The target is the phage portal protein from Burkholderia.

Target sequence: MTALAFILKDDVPEALEERAQRAIVDGVPFVTYPGAPFAGEISERPDAIIEIVYQWPKAAEPRHALGDWLTANGITFTVIH

Starting nanobody sequence: EVQLVESGGGLVQPGGSLTLSCAASGFTVSRYYIAWYRQAPGKKRELVAGIAMLGSTNYADSVKGRFTISRDNAKNSVYLQMNSLRAEDTAVYYCAAYNPFNNDDDDDDLYWGQGTLVTVSS

Folding the sequences together gives this model.
């Protein structure tokens, strides 16, 4: 039932990448970009394309925080239900 | 039994400072997105400041340079330091917590405190 928002790492502006923070939590790599409300999970596809995967919140406040951040930075995202 | 308890609100003169506290129980604040929102009478609730799992912060433009969000993992608490307060900062301030890892259930993982009133007045 939980939706996910997917972005391509290559679509993230370089200025955000330069200041990104990374960690591995329980074996899963995460990234937090400046101004983003949450960490995103770093996922490598079999074709070596790197995606950043976010929970797409049901609650409006965190969803708007994430969506507004993505839009303000010109980052195209796909929501999958 | 997730709970968020705000404290530290009050009456303050313009130019003054306040520190709001958000004490959490039932979860670990360092794994959640914690944010302060505020709502003035007749207005929509707006984001003030947030702190992400890895410590990255974000701020509304109207408070940048004046407000600072911080986290104390040992006390399982999040703070909002408010400096150079203005009349337009008058609002009820809410602490909110969102679990970015628990989307498998019907449960709503967004939790709110009851709010603490900040009044900035001469």
């Amino acid at each position: 039932m939980t939706a996910l928002a997917f972005i391509l790492k290559d679509d993230v502006p370089e200025a955000l990448e330069e200041r990104a923070q990374r960690a591995i939590v329980d074996g899963v790599p995460f990234v937090t970009y400046p101004g983003a409300p949450f960490a995103g999970e770093i996922s490598e596809r079999p074709d070596a394309i790197i995606e950043i995967v976010y929970q797409w919140p049901k609650a409006a406040e965190p969803r708007h925080a994430l969506g507004d951040w993505l839009t303000a930075n010109g980052i195209t995202f796909t929501v999958i239900h | 039994e997730v709970q968020l308890v705000e404290s530290g609100g009050g009456l303050v003169q313009p130019g003054g400072s306040l520190t709001l506290s958000c004490a959490a129980s039932g979860f670990t604040v360092s794994r959640y997105y914690i944010a302060w929102y505020r709502q003035a009478p007749g207005k929509k609730r707006e984001l003030v400041a947030g702190i992400a799992m890895l410590g990255s912060t974000n701020y509304a433009d109207s408070v940048k340079g004046r407000f600072t969000i911080s986290r104390d993992n040992a006390k399982n608490s999040v703070y909002l330091q408010m400096n150079s307060l203005r009349a337009e900062d008058t609002a009820v301030y809410y602490c909110a917590a969102y679990n970015p890892f628990n989307n498998d259930d019907d449960d709503d993982d967004l939790y709110w405190g009851q709010g603490t009133l900040v009044t900035v007045s001469s």

All structures here are predicted, and every change in binding is computed from them rather than measured.

## Round 1: P100G

The replacement P100G, in the binder's CDR3 loop (numbering runs sequentially along each chain), reduces predicted binding relative to the starting design. Proline restricts the backbone while glycine frees it, so the loop may become harder to hold in shape. Neither design can be placed reliably on the target, however, so there are no contacts to check that idea against. The starting design remains the running best.

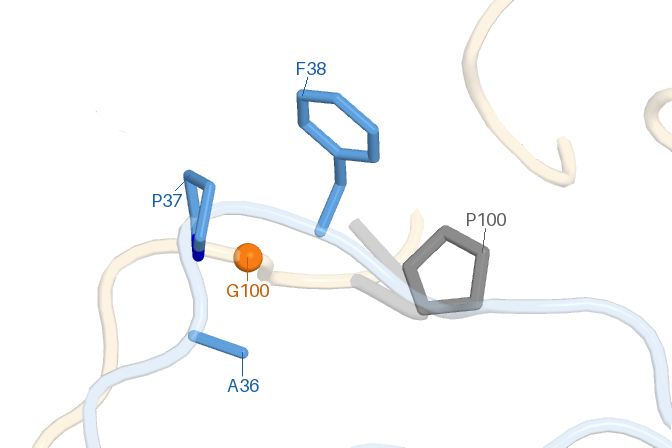
P100G near target Ala36, Pro37 and Phe38, with the old binder laid onto the new pose, the old side chain in gray, the new residue in orange and target residues in blue. Dashes in these pictures mark polar contacts in a single prediction; a bond that most other predictions lack is treated as absent in the text.

## Round 2: N103P

Predicted binding is also reduced by N103P, further along CDR3. Proline removes both asparagine's polar side chain and the backbone NH, either of which could form hydrogen bonds. With the docking still uncertain before and after, the cause stays open.

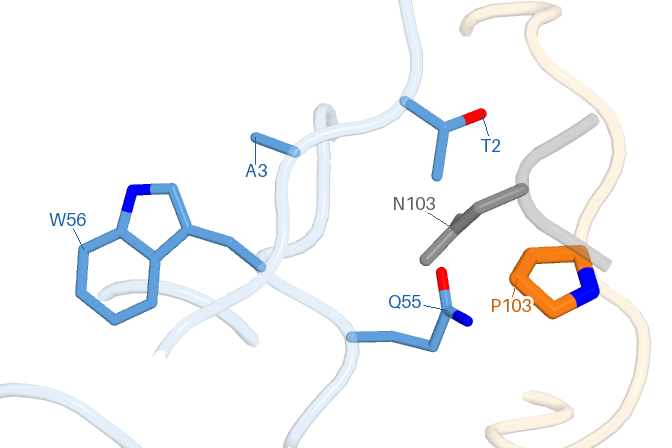
N103P with target Thr2, Ala3, Gln55 and Trp56.

## Round 3: Y33M/F101Y/L110S

Together, Y33M/F101Y/L110S reduce predicted binding. CDR1 trades an aromatic ring for a flexible chain, while CDR3 gains a hydroxyl at position 101 and loses hydrophobic bulk at 110. Neither design has a dependable pose, and the loss cannot be assigned to any one replacement.

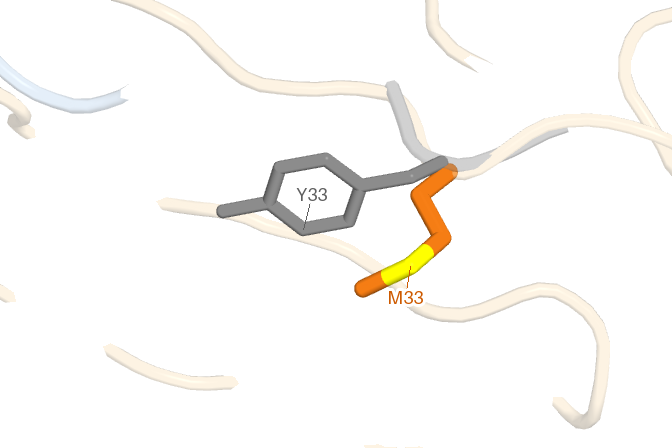
Y33M, with the old binder laid onto the new pose and no target residue near enough to draw.

## Round 4: Y33W

With Y33W alone, in CDR1, predicted binding is improved, and this variant becomes the running best. The nanobody now has a well-defined placement, in which its Trp33 rests against target Pro37 and Phe38, in a loop, and Pro62 and Ala65, in a helix. These residues make a nonpolar patch. Tryptophan's double ring offers more surface than tyrosine's single ring, and plausibly anchors the binder by spanning loop and helix at once.

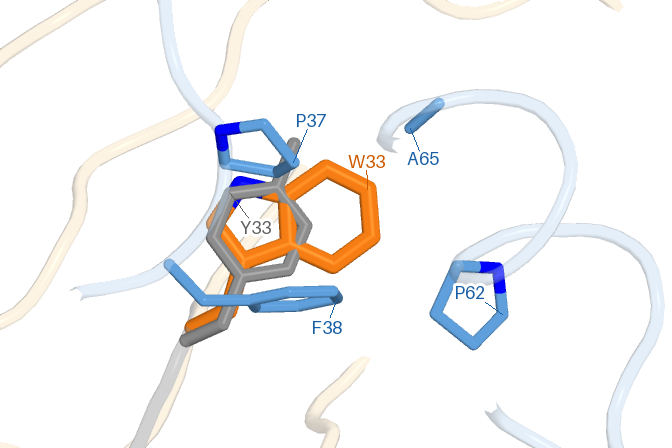
Y33W with target Pro37, Phe38, Pro62 and Ala65.

## Round 5: A52K

A52K, in CDR2, sharply reduces predicted binding. The binder's Ala52 only grazes target Thr32, Ala36 and Pro37, yet with lysine there the complex is no longer modelled with confidence. Light contact does not necessarily mean spare room. A long, charged side chain probably fits poorly this close to an uncharged stretch of the target.

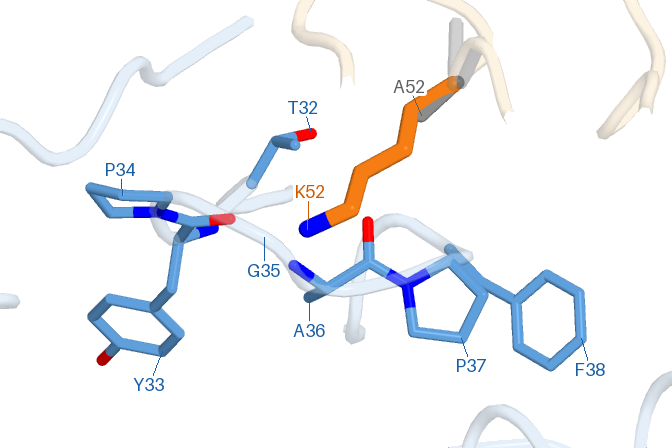
A52K, with the variant laid onto the earlier design's pose beside target residues Thr32 through Phe38.

## Round 6: N103L

The CDR3 replacement N103L leaves predicted binding essentially unchanged. The binder's Asn103 hydrogen-bonds to target Gln55 and, through its backbone, to target Thr2, whereas leucine merely brushes Gln55. Elsewhere, binder framework residue Tyr37 gains a hydrogen bond to the backbone of target Glu61. That gain may offset the losses, or the original bonds may be worth little in competition with water. The running best keeps Asn103.

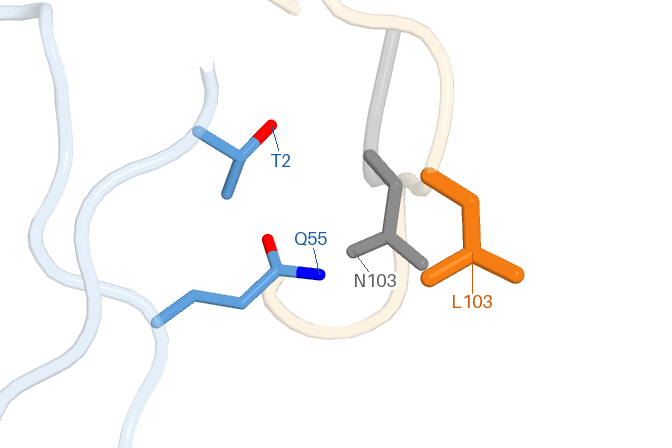
N103L with target Thr2 and Gln55.

## Round 7: D105Q

Predicted binding is about the same after D105Q, also in CDR3. The binder's Asp105 lies against target Met1 and hydrogen-bonds to the backbones of Met1 and Thr2, as well as to the Thr2 side chain. Glutamine shifts the packing to Thr2 and keeps the bond to its backbone, and the binder's own backbone still bonds to target Lys58. In this design, a neutral polar residue seems to serve about as well as an acidic one. The replacement is not carried forward.

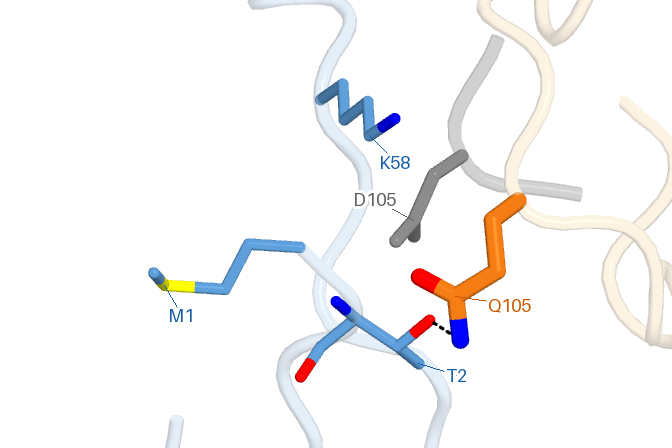
D105Q with target Met1, Thr2 and Lys58.

## Round 8: W33Y/I34T/S56A

Combining W33Y/I34T/S56A across CDR1 and CDR2 greatly reduces predicted binding, and the placement becomes uncertain. In the running best, Ile34 makes no consistent target contact and Ser56 only skims target Gln21 and the stretch from Thr32 to Ala36, while Trp33 covers the nonpolar patch. Given round 4, losing tryptophan is the natural suspect, although a polar threonine at 34 could also disturb the nanobody's own core.

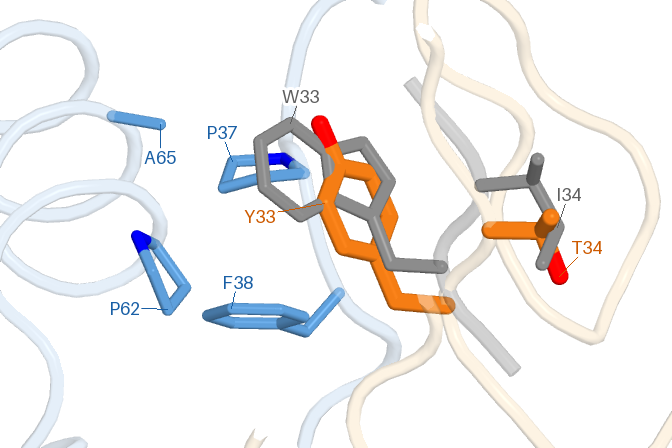
W33Y/I34T with target Pro37, Phe38, Pro62 and Ala65.

## Round 9: R31Y

R31Y, in CDR1, makes no appreciable difference to predicted binding. The binder's Arg31 forms a salt bridge with target Asp26, and tyrosine gives this up to lean on neighbouring Val25. Nonpolar packing appears to compensate for the lost charge pair, showing how different chemistries can be of similar value at one position. Arg31 stays in the running best.

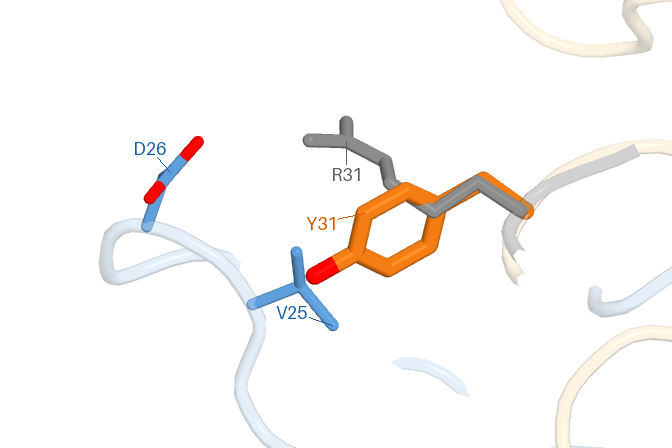
R31Y with target Val25 and Asp26.

## Round 10: A52Y/F101W/N103L

Predicted binding is strongly reduced by A52Y/F101W/N103L, and no reliable pose remains. The binder's Ala52, close to target Pro37, and Phe101, which sits against target Phe30, both become larger. N103L was neutral alone, which points suspicion toward those enlargements. Crowding at 52 would agree with the lysine result, but this round does not separate the effects.

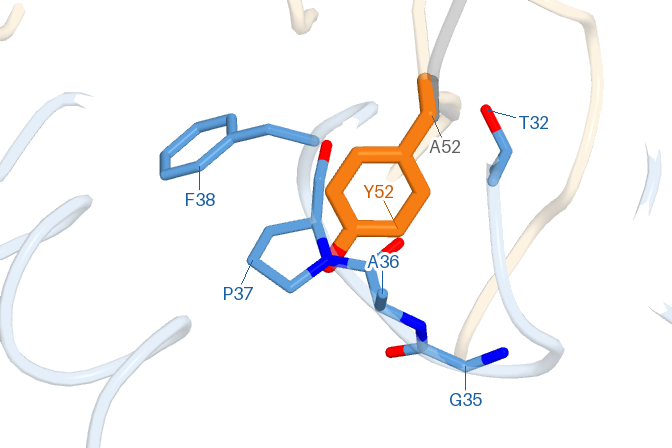
A52Y, with the variant laid onto the earlier design's pose near target Thr32, Gly35, Ala36, Pro37 and Phe38.

## Round 11: N58Q

N58Q, in CDR2, greatly improves predicted binding and joins Y33W in the running best. The binder's Asn58 simply rests on target Gly35. Glutamine carries the same amide one methylene further out, where it hydrogen-bonds to the backbones of target Gly35 and Ala36 and packs against Gly35 and Pro37.

Its neighbours engage too: binder Ala52 settles against target Pro37, and binder Ser56 gains a hydrogen bond to the backbone of target Ala36. A loop of such small residues leaves its backbone accessible, and the extra reach probably lets the amide take advantage of it.

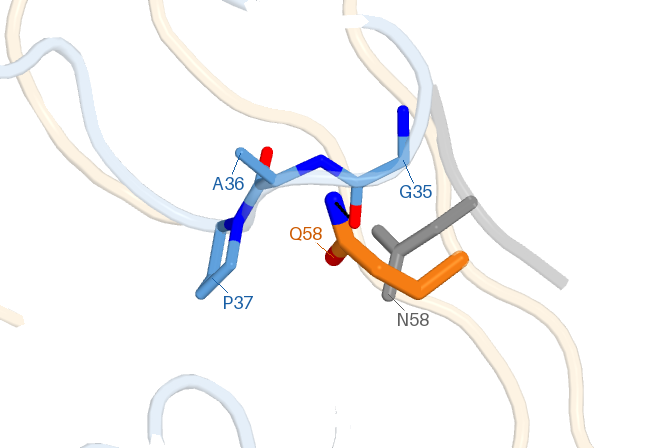
N58Q with target Gly35, Ala36 and Pro37.

## Round 12: W33Y/Q58Y/F101Y

W33Y/Q58Y/F101Y puts a tyrosine in each CDR, and predicted binding is severely reduced. The variant cannot be docked with confidence. It gives up the binder's broad Trp33 ring and the Gln58 amide that bonds to the target backbone, and adds a hydroxyl where Phe101 meets nonpolar target Val25 and Phe30. Any of these could contribute, though every design so far with tyrosine at binder position 33 lacks a dependable pose.

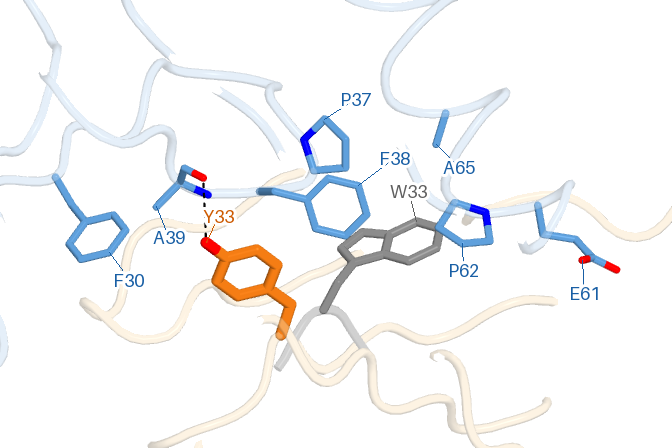
W33Y with target Phe30, Pro37, Phe38, Ala39, Glu61, Pro62 and Ala65.

## Round 13: S56F/N103Q/D108A

Predicted binding is improved by S56F/N103Q/D108A, and all three replacements enter the running best. In CDR2, Ser56 had hydrogen-bonded to the backbones of target Tyr33, Gly35 and Ala36. Phenylalanine instead spreads across target Arg19, Gln21, Thr32, Tyr33 and Pro34. In CDR3, position 103 goes from having no stable contact to lightly touching target Thr2 and Gln55, while position 108 loses its packing against target Ala59.

Elsewhere, binder Asp105 gains a salt bridge with target Lys58, binder Leu54 stops packing against target Ala23 and Thr32, and binder Gln58 loses its hydrogen bond to target Gly35. The broad aromatic contact is an attractive explanation for the net gain, but no variant tests it alone.

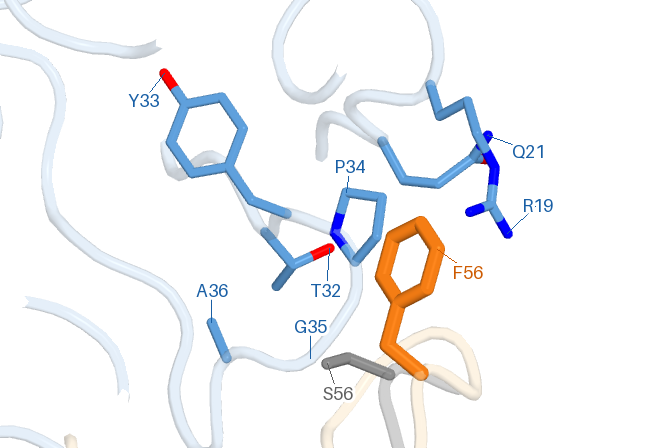
S56F with target Arg19, Gln21 and Thr32 through Ala36.

## Round 14: R31L

Back in CDR1, R31L reduces predicted binding. The salt bridge to target Asp26 disappears and, unlike the earlier tyrosine, leucine finds no lasting contact in exchange. That uncompensated loss is a likely cause, though the effects spread further. Binder Phe56 and Gln58 lose their packing with target Arg19 and Pro37, respectively, and binder Asp105 loses its salt bridge. New hydrogen bonds from CDR3 to target Thr2 and Lys58 apparently do not make up the difference.

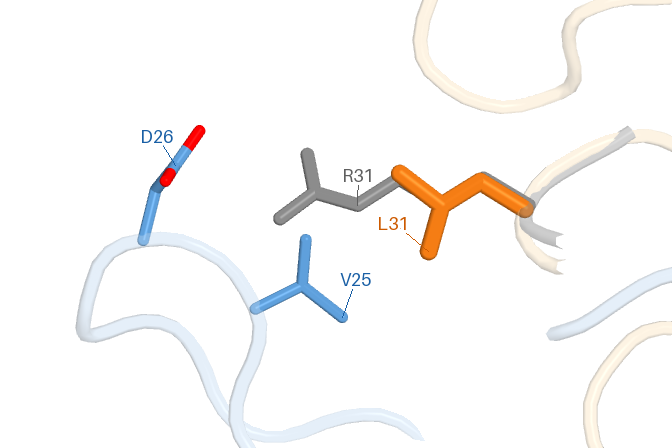
R31L with target Val25 and Asp26.

## Round 15: R31G

With R31G at the same position, predicted binding is greatly reduced. Glycine has no side chain to offer target Asp26 or Val25. Binder Met53 and Phe101 also come away from Val25, and Phe56 from target Arg19, although binder framework residue Arg45 gains a salt bridge with target Glu61. Taken together, the variants suggest that position 31 needs a side chain that engages the target. Glycine may fare especially badly because it also loosens CDR1.

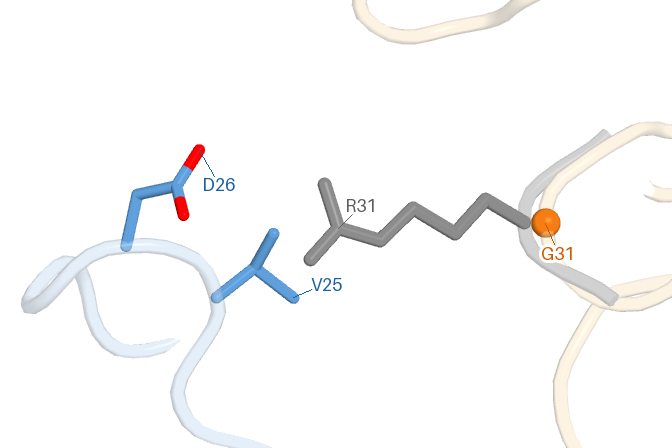
R31G with target Val25 and Asp26.

## Round 16: Q58A

The CDR2 replacement Q58A reduces predicted binding by a wide margin. Alanine keeps only a faint contact with target Gly35, losing the hydrogen bond to the Ala36 backbone and the packing against Pro37. Binder Phe56 and Asp109 also lose packing with target Arg19 and Ala59, respectively, while binder Trp33 and Leu54 pick up target Glu61 and Ala23. Since both alanine and asparagine fall well short of glutamine, reach to the target loop seems central here.

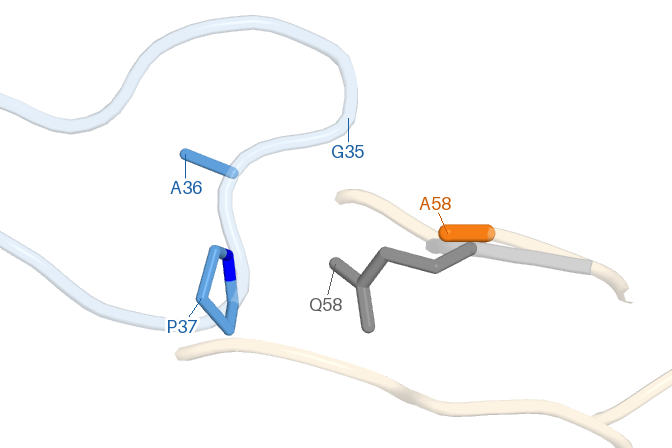
Q58A with target Gly35, Ala36 and Pro37.

## The resulting design

The overall best is the design from round 13, carrying Y33W/S56F/N58Q/N103Q/D108A. Its predicted binding is greatly improved over the start, and its interface is modelled with confidence.

Final sequence: EVQLVESGGGLVQPGGSLTLSCAASGFTVSRYWIAWYRQAPGKKRELVAGIAMLGFTQYADSVKGRFTISRDNAKNSVYLQMNSLRAEDTAVYYCAAYNPFNQDDDDADLYWGQGTLVTVSS

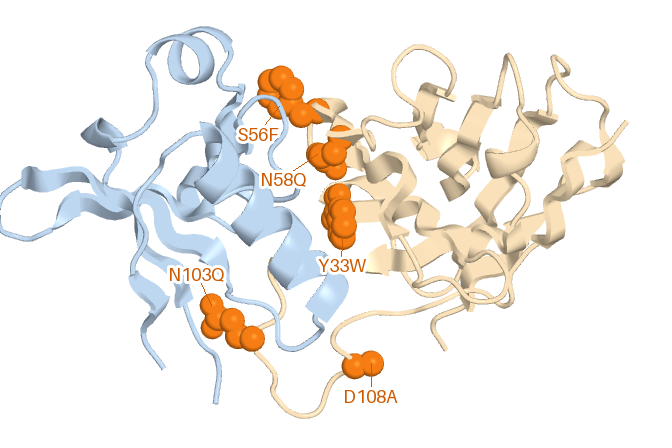
The whole final complex, with the target in pale blue, the binder in pale orange and the side chains that differ from the start as orange spheres.

## What this target wants from a binder

The predictions favor a large aromatic side chain on the target's Pro37, Phe38, Pro62 and Ala65 patch, supplied by binder Trp33 and supported by Tyr98 and Pro100. Beside it, they favor glutamine at binder position 58, long enough to hydrogen-bond to the target loop's backbone, and a small residue at 52. Binder position 31 does best with arginine pairing with target Asp26 or, as tested in an earlier design, tyrosine lying on target Val25.

Around these positions, binder Phe101 covers target Val25 and Phe30, and Phe56 adds broad packing, though its benefit is seen only alongside N103Q/D108A. Binder Asp105 and Asp109 make polar contacts around target Lys58, while Tyr37, Leu110 and Trp112 gather against target Glu61. Binder positions 103 and 105 appear more forgiving, accepting leucine and glutamine, respectively.

In the binder, the predictions argue against returning to tyrosine at 33, adding bulk or charge at 52, shortening the side chain at 58, and placing leucine or glycine at 31. Judging from the starting design, they also disfavor altering the CDR3 backbone with glycine at 100 or proline at 103.